How does a small protein grip a helical surface where charged and greasy side chains lie side by side? The site considered here, on peptide chain release factor 2 from Bacteroidota, mixes lysines and acidic residues with leucine, isoleucine and tryptophan. A binder has to cover the nonpolar parts without leaving polar groups cut off from both water and partners.

The target sequence is: MDKLEKLEMMDKILREFDDLKNSQTSVLKKISKIEADNINLGVSLLEKKLPDMWSNVDSNLALVTSLEEEFQELRDKFYTDNNIKALQDEANKA

The starting design, an 89-residue minibinder that meets the target with helices 1 and 4, is: MTPEQRENFELFQKLLDAVEKKGPGARAATVAIIDRAVEAAEDAPDPDAEADAILRRRLREAGLSQFVEPIGFVFRAVGKDSWRRYRAQ

Structure prediction before any mutation:
């Protein structure tokens, strides 16, 4: 895989991390809807279990966010170290 | 309004409607607590986290402990900017 292809794949993975973060946030919102519905239903099973489920998803969101930040740094270093701007300019002359 | 903004708006509506059913004035007290928490957290390093901590504490102090987790979870999932947008409606 050449350097331009490698950078394009890194940028794709960053977009995939954004999608993953959005998916995790959507799961948190869905759990929160169930919490809201249970306010008046008052089922103790849900009162006991939903906070644990919420916390597990929130922890995973934090892990994805941290990994995305670290990977962004790796992508930016690769961009600079390999002079990707110059490679992109040469490729665009065609 | 974006689809995400509408989703967040509807989540706040669902939450506050459920709170009001538990007792007269509970909705108004909850709204005031969240508003004050967001304002008090404005200058914090992580305003969303600080507002969440404050609103949970204030709900417990106000005798609204049964709402701490539902409200805190919704607030944490959508954040202070979504709350301000909801209030501006």
């Amino acid at each position: 895989m050449d350097k331009l292809e490698k950078l394009e794949m890194m940028d794709k993975i960053l977009r995939e991390f954004d999608d993953l973060k959005n998916s995790q946030t959507s799961v948190l919102k869905k759990i929160s809807k169930i919490e809201a519905d249970n306010i008046n239903l008052g089922v103790s099973l849900l009162e006991k279990k939903l906070p644990d489920m919420w916390s597990n998803v929130d922890s995973n969101l934090a892990l994805v966010t941290s990994l995305e930040e670290e990977f962004q740094e790796l992508r930016d270093k690769f961009y600079t170290d390999n002079n990707i701007k110059a490679l992109q300019d040469e490729a665009n002359k065609a | 309004m974006t689809p995400e903004q509408r989703e967040n708006f509807e989540l706040f509506q669902k939450l506050l409607d459920a709170v009001e059913k538990k007792g007269p004035g509970a909705r108004a007290a909850t709204v005031a607590i969240i508003d004050r928490a967001v304002e008090a957290a404005e200058d914090a390093p992580d305003p969303d986290a600080e507002a969440d901590a404050i609103l949970r504490r204030r709900l417990r102090e106000a005798g609204l402990s049964q709402f701490v987790e539902p409200i805190g979870f919704v607030f944490r999932a959508v954040g202070k900017d979504s709350w301000r947008r909801y209030r501006a409606q």

All structures here are predictions, and every change in binding is computed from them rather than measured. Mutations are always in the binder, and each variant is compared with the reference, the best design so far, which at first is the starting design.

Problem: What does F73->V do in helix 4?

Solution: Predicted affinity is far lower. F73 lies against target E35, P51 and W54, and with valine the model finds no reliable binding pose. The short, branched side chain probably cannot span the patch that the ring covers.

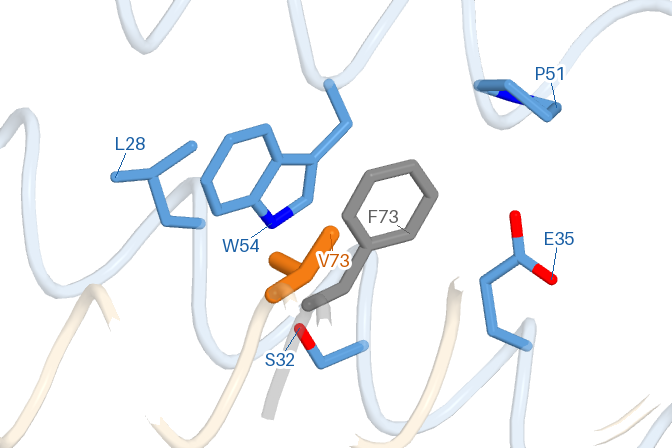
F73->V is overlaid on the reference pose near target E35, P51 and W54, with the old side chain gray, the new one orange and target residues blue. In every panel, a dashed line is a polar contact in that particular model; the text counts only contacts that most of the models share.

Problem: How does A77->F fare, one turn along the same helix?

Solution: The calculation strongly disfavors it. A77 only grazes target T25, L28, K29, S32 and W54, and the phenylalanine variant cannot be placed with confidence. So many near neighbors may mean a space too tight for a ring.

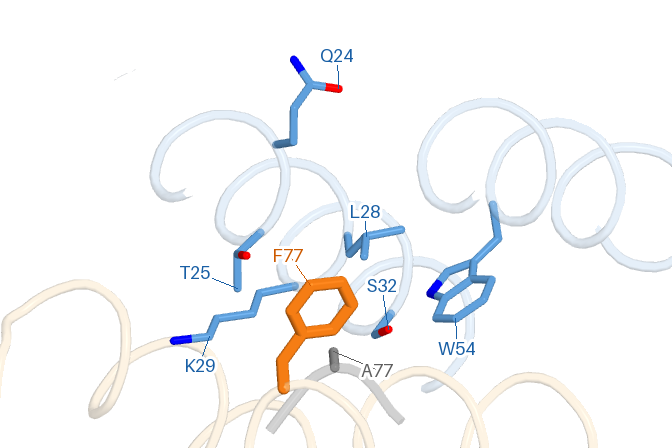
A77->F is overlaid on the reference pose near target L28, K29 and W54.

Problem: In helix 1, what follows from N8->W?

Solution: This variant is much less likely to bind, by the model. N8 hydrogen-bonds to target K29, whereas tryptophan gives no dependable complex. The indole is bulky and has no oxygen to accept a bond from lysine, and either could matter.

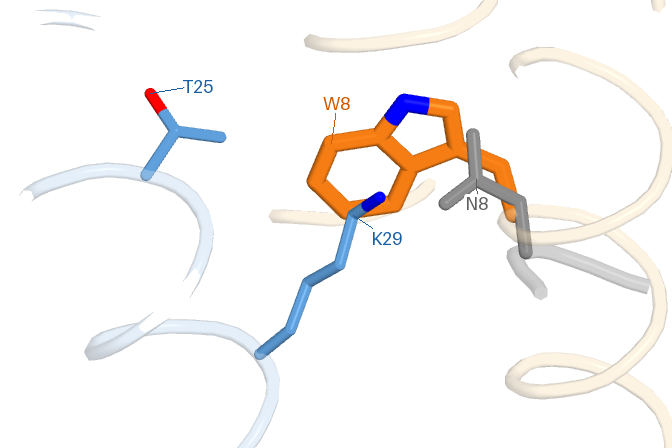
N8->W is shown with target T25 and K29.

Problem: What is the effect of L11->Q, also in helix 1?

Solution: Predicted affinity decreases sharply. L11 rests on target K29, S32 and K33, and with glutamine the docking becomes uncertain. Lysines have long hydrocarbon stems, which plausibly suit leucine better than a polar amide.

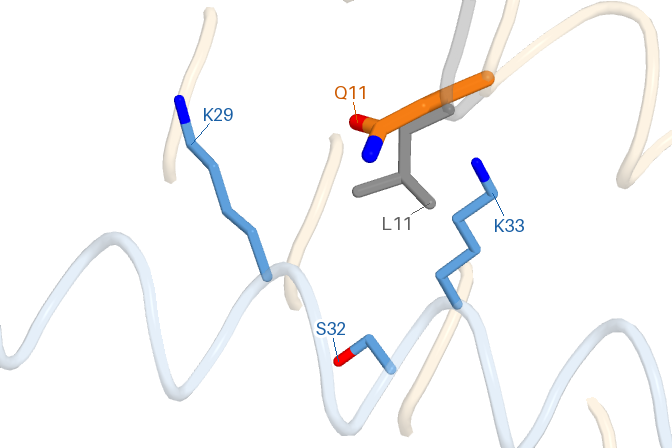
L11->Q appears beside target K29, S32 and K33.

Problem: Does V74->T, which keeps the side chain's shape in helix 4, make a difference?

Solution: It underperforms badly in silico. V74 merely brushes target S32, yet the threonine variant has no trustworthy pose. That contact hardly explains the result, though a hydroxyl might disturb the binder's own packing.

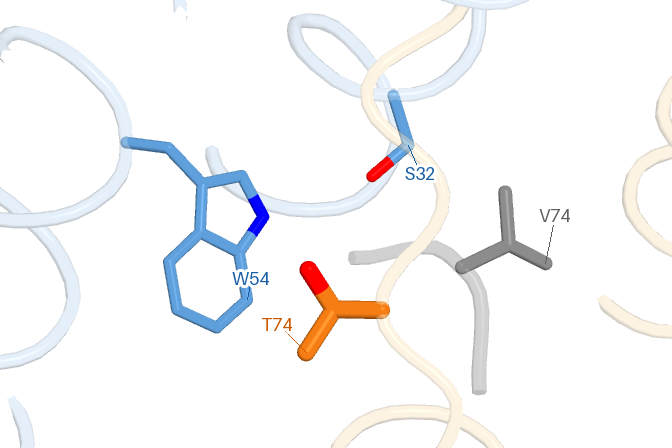
V74->T is laid onto the reference pose by target S32 and W54.

Problem: What happens with A77->I in helix 4?

Solution: Predicted affinity is much lower. Alanine's glancing contacts around target L28 and K29 give way to an unresolved complex. Since aromatic and branched replacements fare alike, size is the likely difficulty.

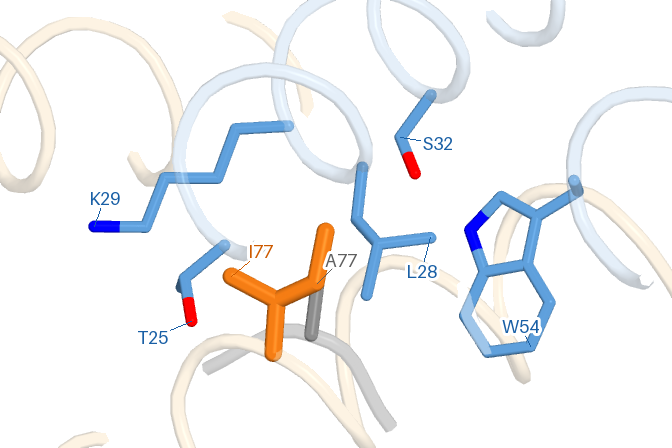
A77->I is laid onto the reference pose among target T25, L28, K29, S32 and W54.

Problem: Next door, how does V78->D compare with the reference?

Solution: It is heavily disfavored by the calculation. V78 leans on target K29, and although aspartate could in principle pair with lysine, no convincing pose emerges. This position may meet the lysine's stem, where a carboxylate would shed water for little return.

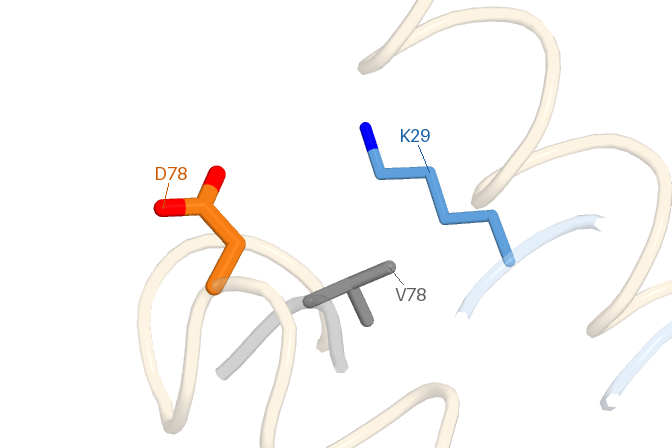
V78->D is superimposed on the reference pose next to target K29.

Problem: What does N8->Q, a one-carbon extension in helix 1, bring?

Solution: A large decrease in predicted affinity. Glutamine keeps the amide with which N8 bonds to target K29, but the model cannot settle on a complex. Together with the tryptophan result, this suggests that asparagine's short reach matters.

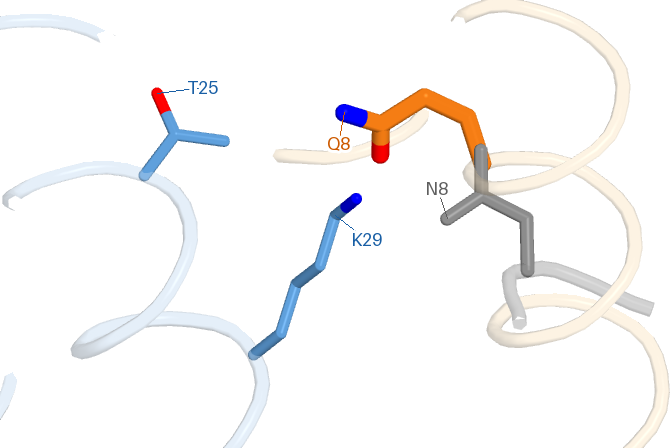
N8->Q is drawn with target T25 and K29.

Problem: How does the design respond to K22->L, at the end of helix 1?

Solution: By the model, it becomes far less likely to bind. K22 lies along target I39 and N40, while leucine leaves the binding mode uncertain. Lysine may fit because it offers a nonpolar stem while keeping its charged tip in water.

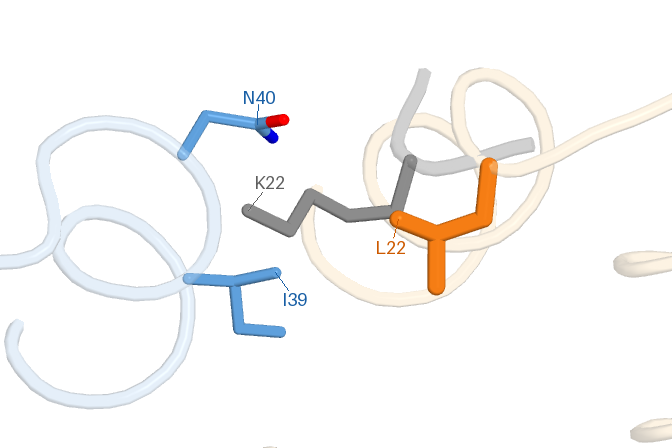
K22->L is superimposed on the reference pose near target I39 and N40.

Problem: One turn earlier, what comes of A18->Y?

Solution: The variant greatly underperforms in silico. A18 sits against target I39, with a backbone hydrogen bond to target N40, and tyrosine yields no reliable pose. A large ring could hold the chains apart where they otherwise approach closely.

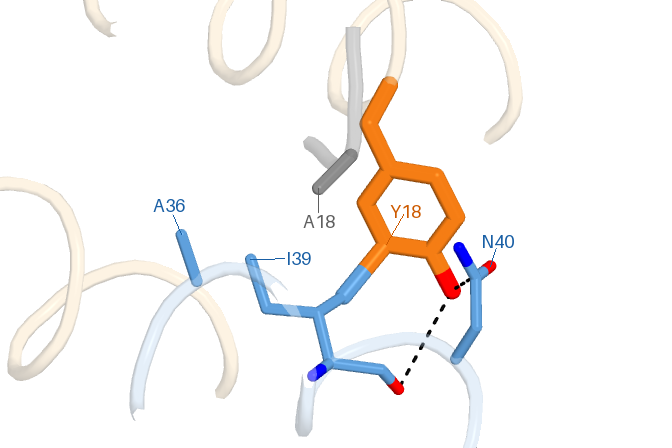
A18->Y is shown near target A36, I39 and N40.

Problem: What about E69->M, which removes a charge from helix 4?

Solution: Predicted affinity decreases steeply. E69 only skims target P51, yet the methionine variant cannot be docked with confidence. The direct contacts do not account for so large an effect.

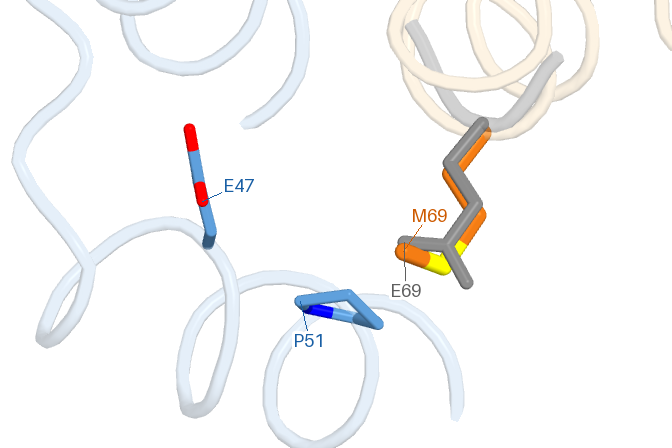
E69->M is overlaid on the reference pose beside target E47 and P51.

Problem: How does a flexible side chain fare in helix 1, with A18->M?

Solution: The calculation disfavors it by a wide margin. Alanine's close fit against target I39 and N40 is replaced by an uncertain pose. Flexibility apparently does not make up for added volume.

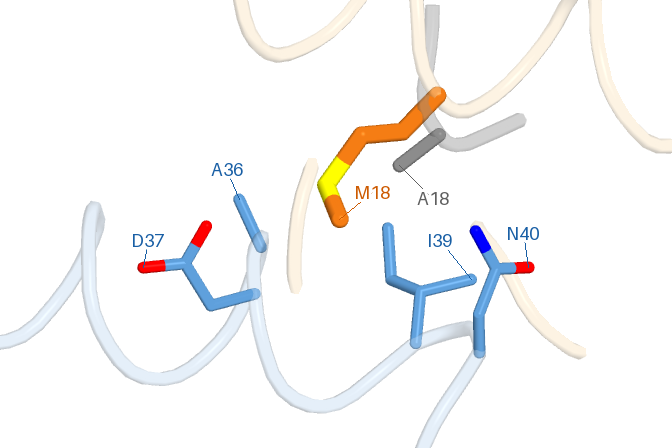
A18->M appears with target A36, D37, I39 and N40.

Problem: And what of the smaller mutation A18->T?

Solution: Predicted affinity is again far lower, and no dependable arrangement replaces alanine's contacts with target I39 and N40. Tyrosine, methionine and threonine are all larger than alanine, so lack of room is the simplest inference. The starting design is still the reference.

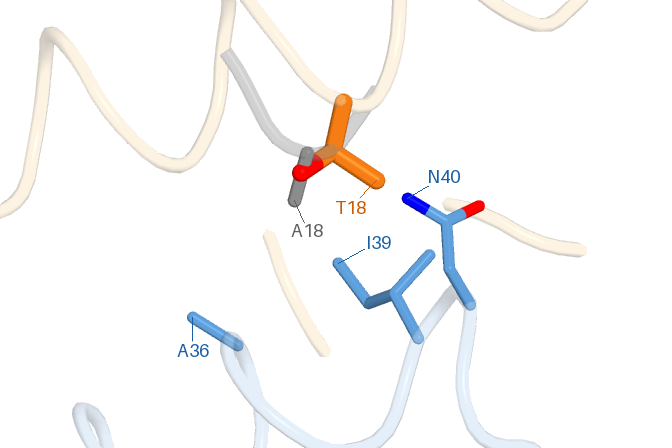
A18->T is drawn beside target A36, I39 and N40.

Problem: What does F73->H do in helix 4?

Solution: Predicted affinity is far higher, and this variant becomes the reference. Like phenylalanine, histidine covers target E35, P51 and W54, but it adds a hydrogen bond to E35 and a backbone hydrogen bond to target S32. Elsewhere, binder K14 now meets target K33, and binder P70 meets target E35. A polar ring seems to serve both the acid and the nonpolar residues of this patch, whereas valine offers neither a ring nor a polar group.

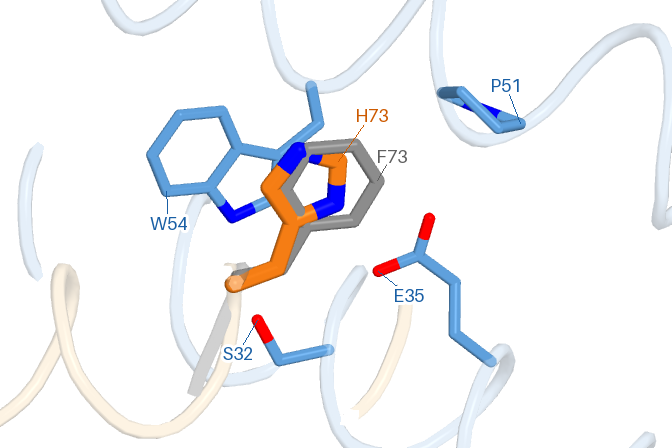
F73->H is shown among target S32, E35, P51 and W54.

Problem: With H73 carried forward, what is the result of E7->D in helix 1?

Solution: The variant underperforms in silico. E7 forms a salt bridge with target K29, while aspartate holds no lasting contact, presumably because it is too short. Helix 4 also loses the packing of P70 with target E35 and of A77 with target K29, as well as the backbone bond of H73 to target S32.

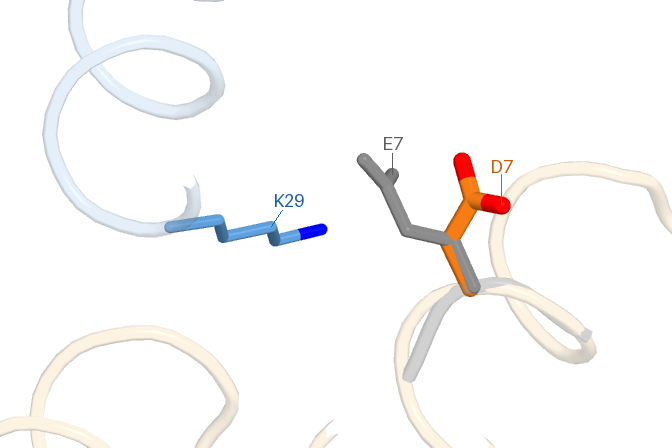
E7->D appears next to target K29.

Problem: Does trimming one carbon from helix 4 with I71->V matter?

Solution: Predicted affinity increases, making this the new reference. Neither side chain makes a persistent contact with the target, and binder K22 loses a hydrogen bond to the backbone of target I39. The contacts leave the gain unexplained, although altered packing within the binder is one possibility.

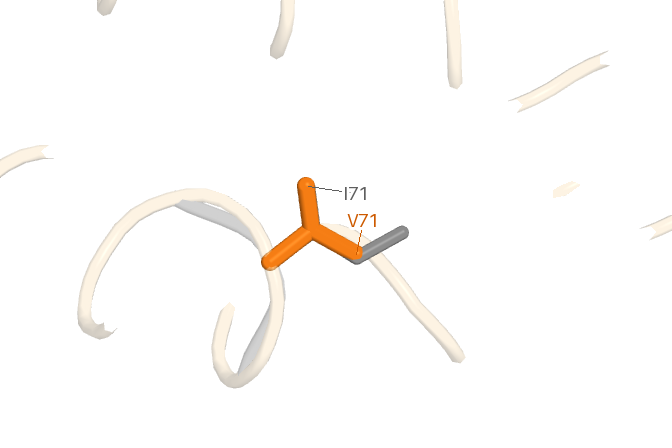
I71->V is shown with no target residue close enough to draw.

Problem: On the design with H73 and V71, how does K14->Y fare in helix 1?

Solution: Predicted affinity is essentially unchanged, so lysine stays. Both side chains lie across target K33, A36 and D37. Tyrosine trades the salt bridge with D37 for a hydrogen bond, and binder L11 loses touch with target S32. A long body with a polar tip seems adequate in either form.

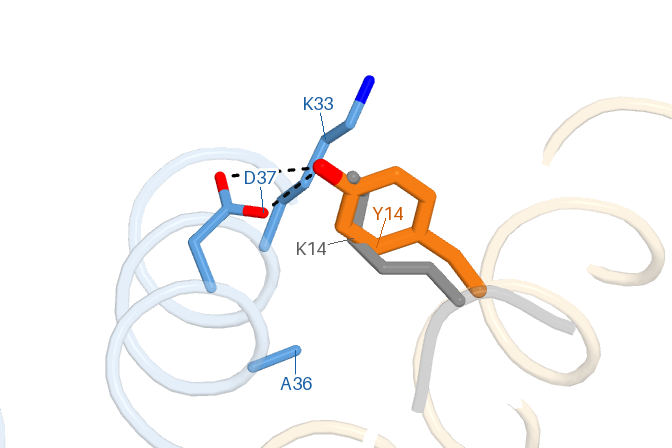
K14->Y is drawn against target K33, A36 and D37.

Problem: What follows from E69->D, which keeps the charge in helix 4?

Solution: The model finds this variant much less likely to bind. E69 makes only marginal contact with target E35 and P51, but aspartate gives no credible pose. Charge alone appears insufficient, and the contacts do not reveal why glutamate is preferred to both aspartate and methionine.

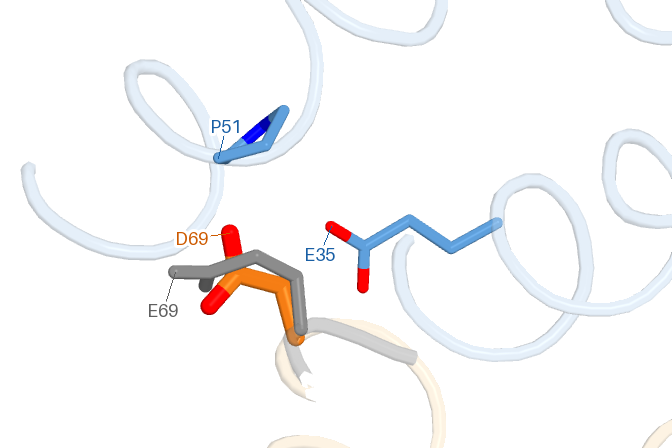
E69->D is laid onto the reference pose near target E35 and P51.

Problem: What happens with F67->K, earlier in helix 4?

Solution: The calculation disfavors it, and the reference stands. F67 presses against target I39, while lysine instead lies against target E47 and forms a salt bridge with it. An ion pair that is probably exposed to water may not repay the lost hydrophobic contact.

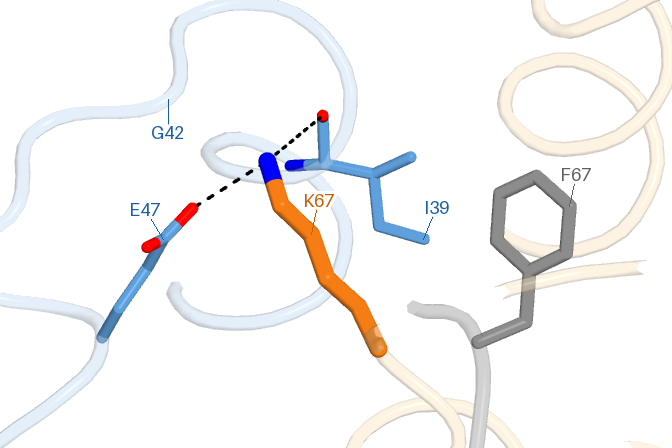
F67->K is shown with target I39, G42 and E47.

The best design overall carries F73->H/I71->V. Its interface is modelled with confidence, and its predicted affinity is far higher than that of the start.

Its sequence is: MTPEQRENFELFQKLLDAVEKKGPGARAATVAIIDRAVEAAEDAPDPDAEADAILRRRLREAGLSQFVEPVGHVFRAVGKDSWRRYRAQ

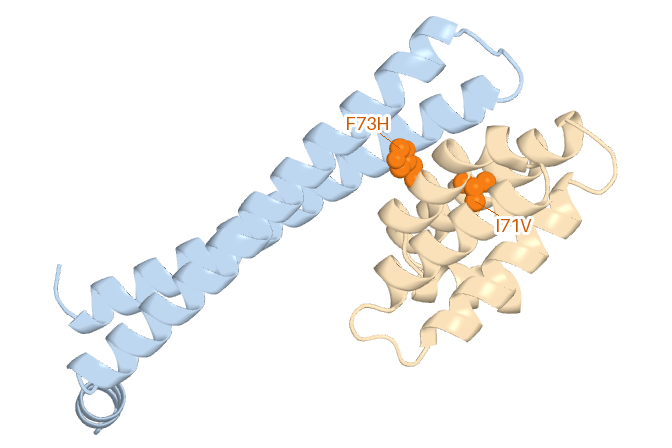
The whole final complex has the target in pale blue, the binder in pale orange and the side chains changed by F73->H/I71->V as orange spheres.

For this target, the predictions favor a binder that matches polar and nonpolar chemistry at closely set distances. The clearest preference is at binder position 73, where histidine covers target P51 and W54 while hydrogen-bonding to target E35. Around target K29, the favored design places acids at 4 and 7, with the reach of glutamate at 7, a short amide at 8, and nonpolar side chains at 11 and 78. Around target I39, the predictions favor phenylalanine at 67, lysine at 22 and alanine at 18. Position 14 accepts lysine or tyrosine opposite target D37, and valine is preferred to isoleucine at 71, away from direct contact.

The calculations argue against enlarging the alanines at 18 and 77, making 11, 67, 74 or 78 polar, and removing the ring at 73. They also favor keeping glutamate at 69, a reminder that a residue with little target contact is not necessarily free to change.